# Mutating a nanobody against an AlpA family regulator

The target is an AlpA family transcriptional regulator from Micromonosporaceae.

Target sequence: MSHDPLTGAYGRDVKLMGAHEIRMRLGGISRQRVYAITSHRSFPAPIAELQQGNVWLAEDVERWVREHRPELADEE

Starting nanobody, numbered sequentially along the chain: QVQLQESGGGLVQPGGSLRLSCAASGFTFSSNNMYWVRQAPEKGLEWVSTISSDGNTKYYKDSVKGRFTVSRDNAKNTLYLQMNSLKPEDAAQYYCAKITETPTSSGSDPEYYLYRGQGTQVTVSS

Predicted structure:
Amino acid sequence: MSHDPLTGAYGRDVKLMGAHEIRMRLGGISRQRVYAITSHRSFPAPIAELQQGNVWLAEDVERWVREHRPELADEE
Amino acid sequence: QVQLQESGGGLVQPGGSLRLSCAASGFTFSSNNMYWVRQAPEKGLEWVSTISSDGNTKYYKDSVKGRFTVSRDNAKNTLYLQMNSLKPEDAAQYYCAKITETPTSSGSDPEYYLYRGQGTQVTVSS
């Protein structure tokens, strides 16, 4: 399996992000703040609901970051 | 090893129908929620539909609600997507998928990955 750093995928595997991962990606924002962001019409739709909440494709979140928070797209 | 093999794609006219199938092996199919995702050329992966492990709960992307129906046959380890009233914007490589949970060696929370098959092509042309 190959690893794709942009998506975190291993060959056919595609990395997902939950609310916690999105909070960290956006600079450690609060739970209330991430809930508002992920509920906004411009934020990508989740692909699943797990026991601990919604999950999103990491690539969709990164695309949203590039479009709405470009200052964060230059960070690791 | 997890294997997912999609089939049933093809060329249809707008308004047409297709039924996709996905044969699953290498894991306990009946214990896993299953997903349909799609990817058009030069675009990102897009979620289409989710079905719970027992088949009783189904979710759809808004743009396909009322046109697509996900189903599963746990006795045959097979996932289905019935696609009706197809539109040009539905043309894509369609993948069936499952979520996998990978523990980390650092003791962190597990990571979640979407494992998908090779896909089947749906082309909609006037």

All structures and binding effects described here are inferred by computation, not observed in experiments.

## Y113Q

Problem: Binder Tyr113, in CDR3, rests against target Asp13, Val14 and Lys15. Would the Y113Q candidate be predicted to bind less well than the starting design?

Solution: Yes, less well. No reliable binding arrangement emerges, possibly because glutamine cannot replace the ring's broad packing surface. The starting design remains the baseline.

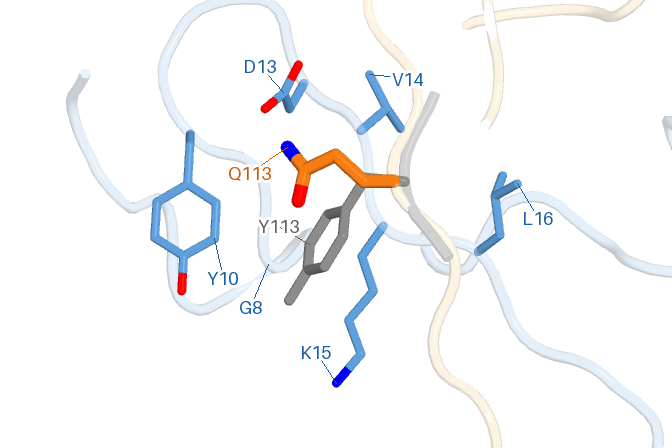
Y113Q laid onto the earlier pose near target Asp13, Val14 and Lys15, with the old side chain gray, the new one orange and target residues blue. Dashes in these pictures mark polar contacts in a single prediction; some don't hold up in repeat predictions, and the text doesn't count them.

## Y113K

Problem: Y113K puts a positive charge at the same binder position, beside target Asp13, Val14 and Lys15. After this mutation, how well is the nanobody expected to bind?

Solution: Probably less well than before, and its placement is uncertain. Any attraction to target Asp13 may be too little to repay the lost ring. Tyr113 stays.

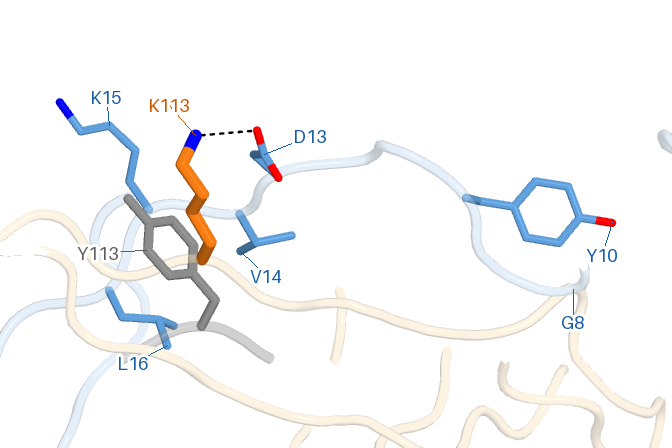
Y113K beside target Asp13, Val14 and Lys15.

## L114Y

Problem: Binder Leu114, in CDR3, shares a backbone hydrogen bond with target Val14 and contacts Val14, Leu16 and Ile47. Would L114Y be predicted to mature affinity?

Solution: No, it erodes predicted affinity and leaves no dependable pose. Tyrosine may be too bulky or too polar for this hydrophobic patch. The baseline is unchanged.

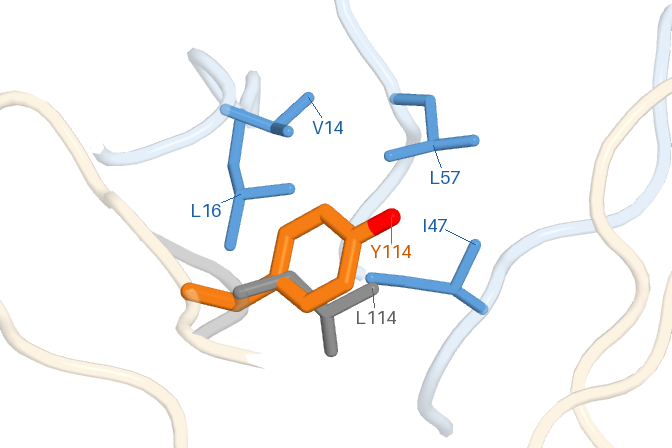
L114Y among target Val14, Leu16, Ile47 and Leu57.

## Y35F/T104K

Problem: Binder Tyr35, in CDR1, touches target Ala48, while Thr104, in CDR3, has no lasting contact. Would Y35F/T104K be expected to bind less well than the baseline?

Solution: No, it is predicted to bind better. Phe35 reaches target Ile47 as well as Ala48, and binder Ile99 gains target Leu50. Lys104 has no steady partner either, so losing a hydroxyl beside nonpolar residues is a plausible explanation, although neither mutation is tested alone. Both carry forward.

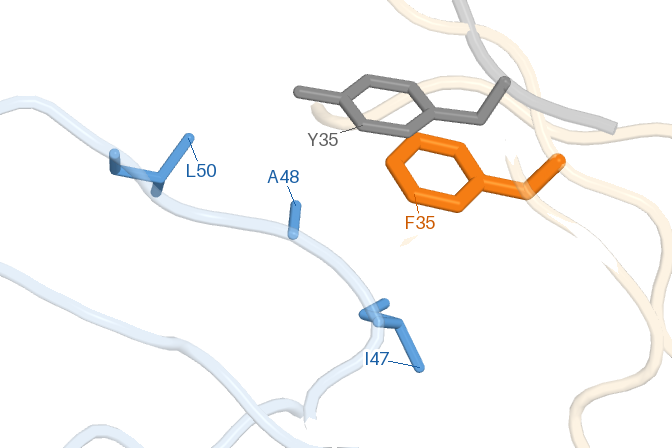
Y35F beside target Ile47, Ala48 and Leu50.

## F35W/Y115N

Problem: Binder Phe35 lies against target Ile47 and Ala48, and Tyr115, in CDR3, grazes target Gly11 and Arg12. After F35W/Y115N, how well is the nanobody predicted to bind?

Solution: Probably less well than before. The complex is too uncertain to assign contacts. Tryptophan might crowd the site, but asparagine could also be responsible. Neither mutation is kept.

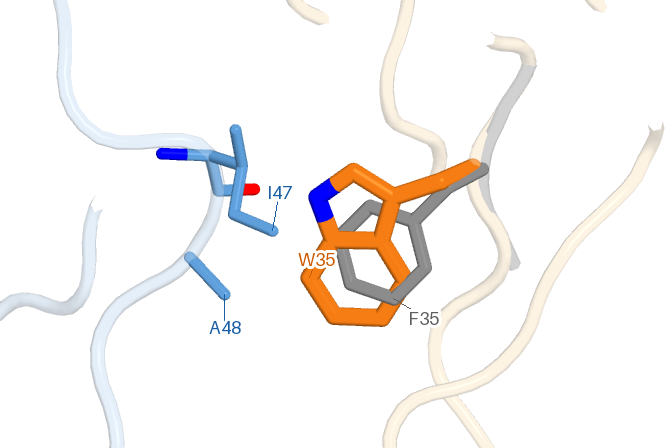
F35W superimposed on the earlier pose, with target Ile47 and Ala48.

## L114V

Problem: Binder Leu114 still meets target Val14, Leu16 and Ile47, with its backbone bonded to Val14. Would the shorter side chain of L114V be expected to mature affinity?

Solution: No, predicted affinity falls sharply, with no trustworthy pose. Valine branches next to the backbone and may fit awkwardly here despite its smaller size. The baseline holds.

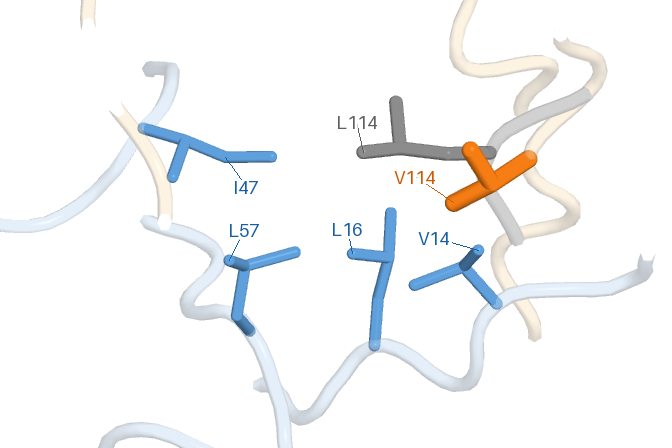
L114V laid onto the earlier pose among target Val14, Leu16, Ile47 and Leu57.

## T50F/Y115T

Problem: Binder Thr50, in CDR2, hydrogen-bonds to the backbone of target Ile47, while binder Tyr115 brushes target Gly11 and Arg12. Would T50F/Y115T be predicted to bind less well than the baseline?

Solution: Yes, less well, and the nanobody cannot be placed reliably. Phenylalanine has no hydroxyl to sustain that hydrogen bond, which may matter, though the two effects cannot be separated. The pair is dropped.

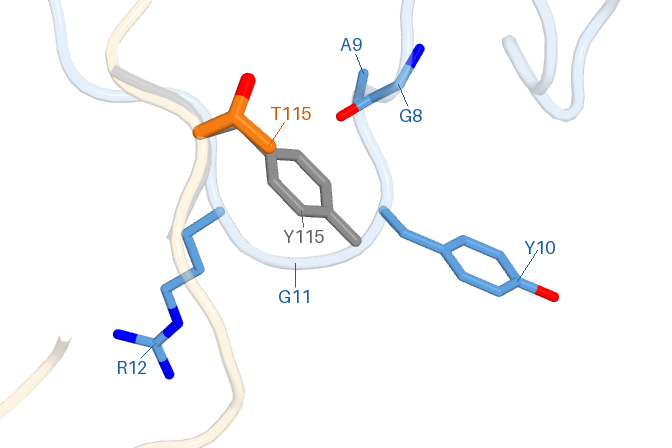
Y115T overlaid on the earlier pose near target Tyr10, Gly11 and Arg12.

## L114G

Problem: L114G removes the binder side chain that contacts target Val14, Leu16 and Ile47. After this mutation, how well is the nanobody expected to bind?

Solution: Probably far better than before. Gly114 keeps the backbone hydrogen bond to target Val14, and the nanobody shifts, bringing its framework Val37 against target Leu57. Binder Phe35, Ile99 and Tyr112 lose touch with target Ala48, Leu50 and Gln52, respectively.

Removing the side chain may permit a better overall seating that merely shortening it to valine does not. L114G joins the baseline.

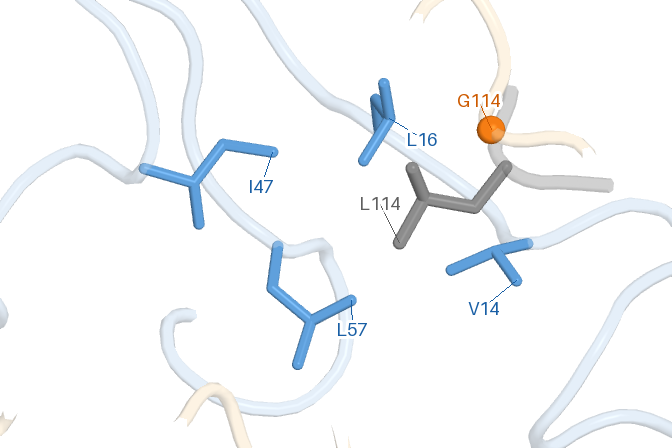
L114G with target Val14, Leu16, Ile47 and Leu57.

## Y113V

Problem: In the shifted pose, binder Tyr113 contacts only target Asp13. Would Y113V count as a predicted affinity-maturing mutation?

Solution: No, computed affinity stays about flat. Val113 also touches target Asp13, and binder Tyr112 gains target Leu16. The ring may matter less in this pose, or valine may suit the position better than glutamine and lysine do. Tyr113 is retained.

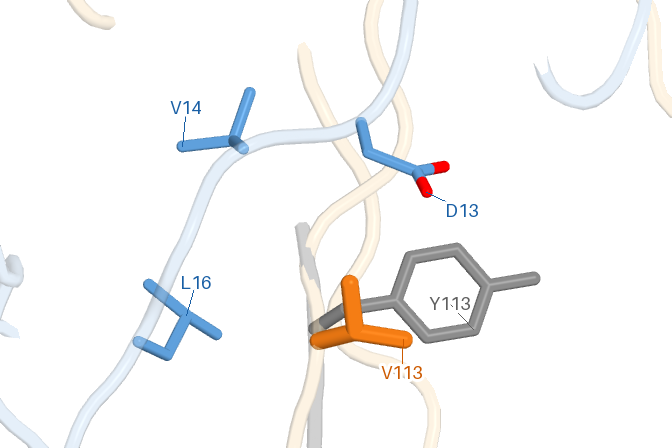
Y113V near target Asp13, Val14 and Leu16.

## F35W/P110R

Problem: Binder Phe35 leans on target Ile47, and Pro110, in CDR3, has no consistent partner. Would F35W/P110R be predicted to bind less well than the baseline?

Solution: Yes, far less well, with no credible pose. Another loss involving tryptophan suggests limited room at position 35, but replacing proline could also disturb the loop. Both mutations are discarded.

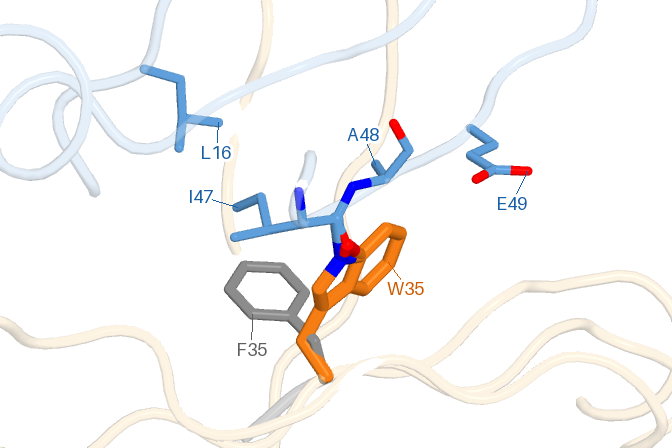
F35W near target Leu16, Ile47, Ala48 and Glu49.

## G114F

Problem: Binder Gly114 meets the target only through its backbone bond with Val14. After G114F, how well is the nanobody predicted to bind?

Solution: Probably far less well than before. Phe114 contacts target Val14, Leu16 and Ile47, and the pose moves. Binder Phe35 and Tyr112 gain packing, but binder Val37 loses target Leu57, and framework Leu45 loses both target Glu59 and a backbone hydrogen bond to Arg63. The ring seems to gain local contact at the framework's expense. Gly114 stays.

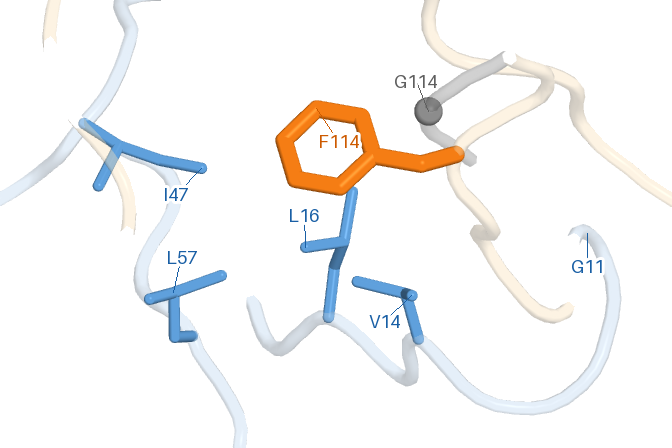
G114F among target Val14, Leu16, Ile47 and Leu57.

## P110Y/Y115Q

Problem: Binder Pro110 lacks a stable contact, while binder Tyr115 lies against target Arg12. Would P110Y/Y115Q be expected to mature affinity?

Solution: No, predicted affinity is essentially level. Tyr110 skims target Glu21, and Gln115 lightly touches target Arg12 and Asp13. Binder Glu101 adds a hydrogen bond to target Gln52, and binder Tyr112 reaches target Leu16. These additions bring no evident net benefit, and the baseline stands.

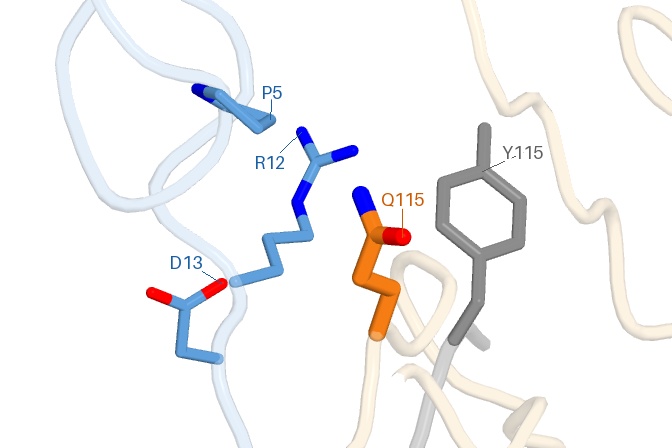
Y115Q beside target Pro5, Arg12 and Asp13.

## F35L

Problem: The ring of binder Phe35 sits against target Ile47. Would the F35L candidate, still hydrophobic there, be predicted to bind less well than the baseline?

Solution: Yes, far less well. Leu35 scarcely reaches target Ile47, and the pose changes. Binder Asp109 and Tyr112 gain target His20 and Leu16, but binder Val37, Leu45 and Tyr113 lose their links to target Leu57, Arg63 and Asp13, respectively. The ring's reach and flat shape may support the whole arrangement. Phe35 is kept.

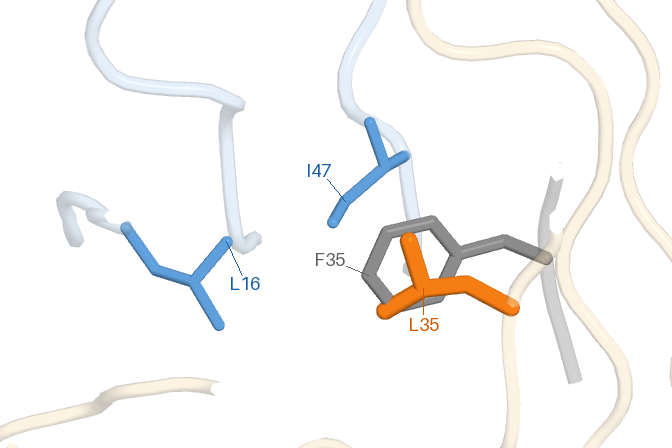
F35L with target Leu16 and Ile47.

## Y113S/G114L

Problem: Binder Tyr113 touches target Asp13, and binder Gly114 bonds to the backbone of target Val14. After Y113S/G114L, how well is the nanobody expected to bind?

Solution: Probably much less well than before, with no convincing placement. Restoring leucine reverses a large predicted gain and could explain the drop, although serine may contribute. Neither mutation carries forward.

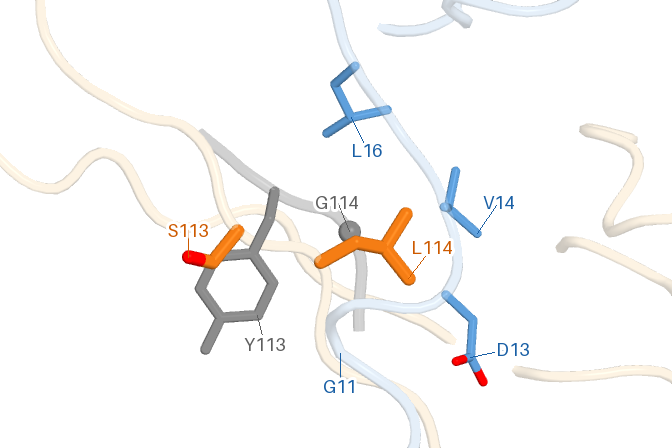
Y113S/G114L near target Asp13, Val14 and Leu16.

## E111H/Y115R

Problem: Binder Glu111, in CDR3, just reaches the similarly charged target Glu21, and binder Tyr115 contacts target Arg12. Would E111H/Y115R be predicted to mature affinity?

Solution: No, modelled affinity stays about the same. His111 hydrogen-bonds to target Glu21, Arg115 forms a salt bridge with target Asp13, and binder Tyr112 picks up target Leu16. The polar pairs may only repay the cost of shedding water. The baseline is retained.

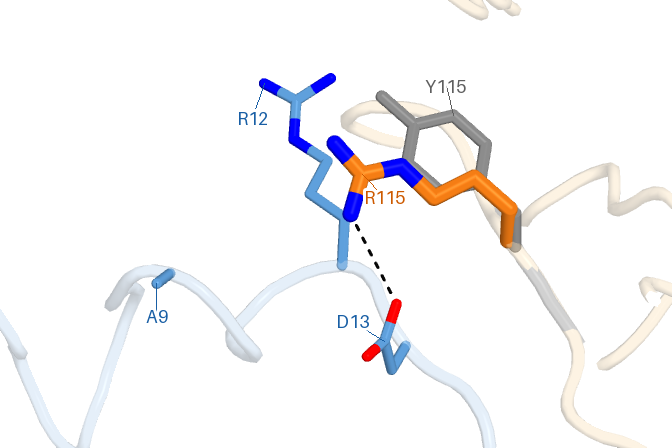
Y115R beside target Ala9, Arg12 and Asp13.

## F35Y/G114L

Problem: Binder Phe35 contacts target Ile47, and binder Gly114 pairs with the backbone of target Val14. Would F35Y/G114L, restoring both starting residues, be expected to bind less well than the baseline?

Solution: Yes, far less well, and no dependable complex emerges. Only T104K distinguishes this candidate from the start, suggesting that lysine alone does not account for the earlier gains. The reversions are dropped.

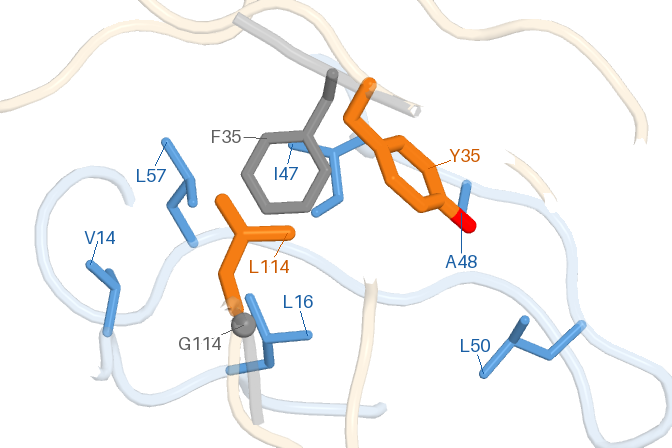
F35Y/G114L with target Val14, Leu16, Ile47 and Ala48.

## I99L

Problem: Binder Ile99, in CDR3, rests on target Leu16. After I99L moves its branch point, how well is the nanobody predicted to bind?

Solution: Probably better than before. Leu99 lightly touches target Leu16, Ala48 and Leu50. Binder Tyr59, in CDR2, gains a hydrogen bond to the backbone of target Glu49, and binder Tyr112 meets target Leu16, while binder Tyr113 loses target Asp13. Because leucine's own contacts are slight, it may act by letting its neighbours settle. I99L enters the baseline.

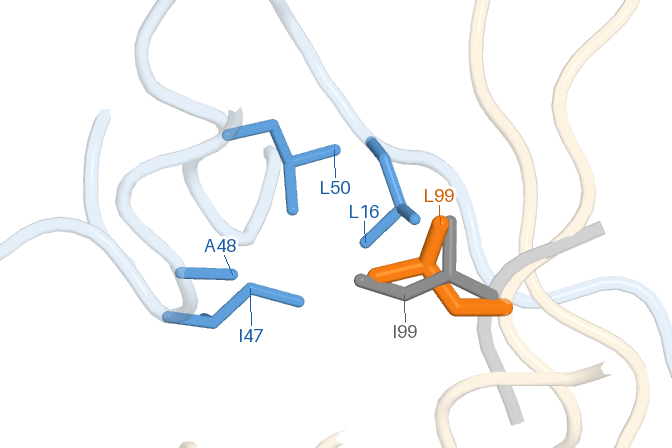
I99L among target Leu16, Ile47, Ala48 and Leu50.

## F35I

Problem: Binder Phe35 now contacts target Val14, Leu16 and Ile47. Would F35I be expected to mature affinity?

Solution: No, it severely erodes predicted affinity and leaves the pose unresolved. Like leucine, isoleucine probably cannot cover this patch as the phenyl ring does. Phe35 stays.

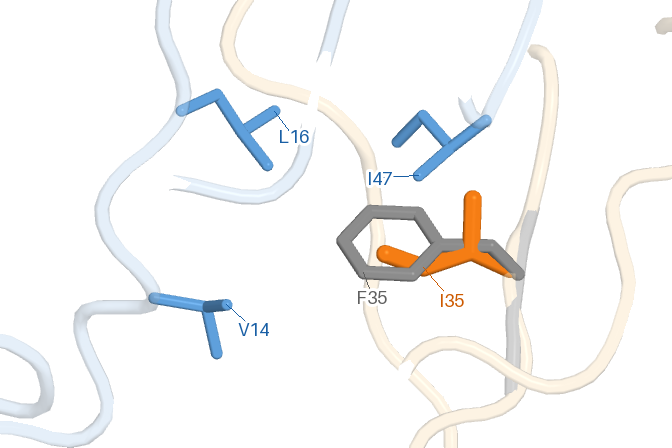
F35I laid onto the earlier pose beside target Val14, Leu16 and Ile47.

## Y35F/I99L/T104K/L114G

The best design combines these four mutations and is predicted to bind far better than the start, with a confidently modelled interface.

Final sequence: QVQLQESGGGLVQPGGSLRLSCAASGFTFSSNNMFWVRQAPEKGLEWVSTISSDGNTKYYKDSVKGRFTVSRDNAKNTLYLQMNSLKPEDAAQYYCAKLTETPKSSGSDPEYYGYRGQGTQVTVSS

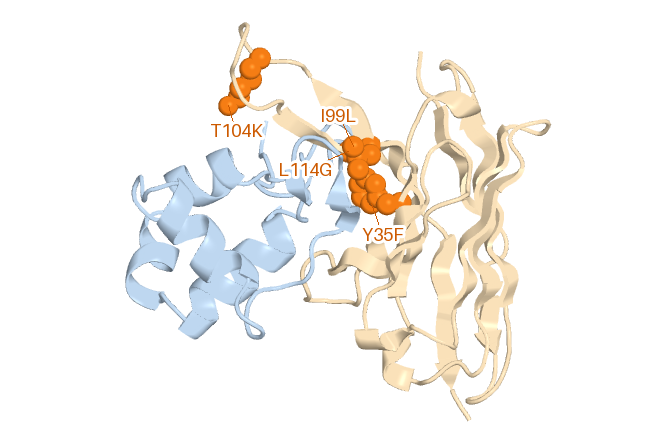
The whole final complex, with the target pale blue, the binder pale orange and side chains that differ from the start as orange spheres.

## What this target wants from a binder

The predictions favor hydrophobic coverage of target Val14, Leu16, Ile47, Leu50 and Leu57, supplied largely by binder Phe35, Val37, Trp47 and Tyr112. Shape matters: they prefer phenylalanine at binder position 35, leucine over isoleucine at 99, and glycine at 114, where the absent side chain appears to let the framework engage.

Hydrogen bonds involving the backbone surround this patch, linking binder Gly114, Arg116, Thr50, Tyr59 and Leu45 to target Val14, Arg12, Ile47, Glu49 and Arg63, respectively. The favored design keeps a small hydroxyl-bearing residue at binder position 50, though its only replacement comes in a pair.

The predictions disfavor every side chain tried at binder position 114 relative to glycine, aliphatic residues at 35 and, less certainly, tryptophan there. Glutamine and lysine at 113 fare poorly in the starting design, whereas valine is tolerated after the shift. Extra polar contacts from binder positions 111 and 115 bring no clear predicted gain, so the predictions favor attending first to the fit over the hydrophobic patch.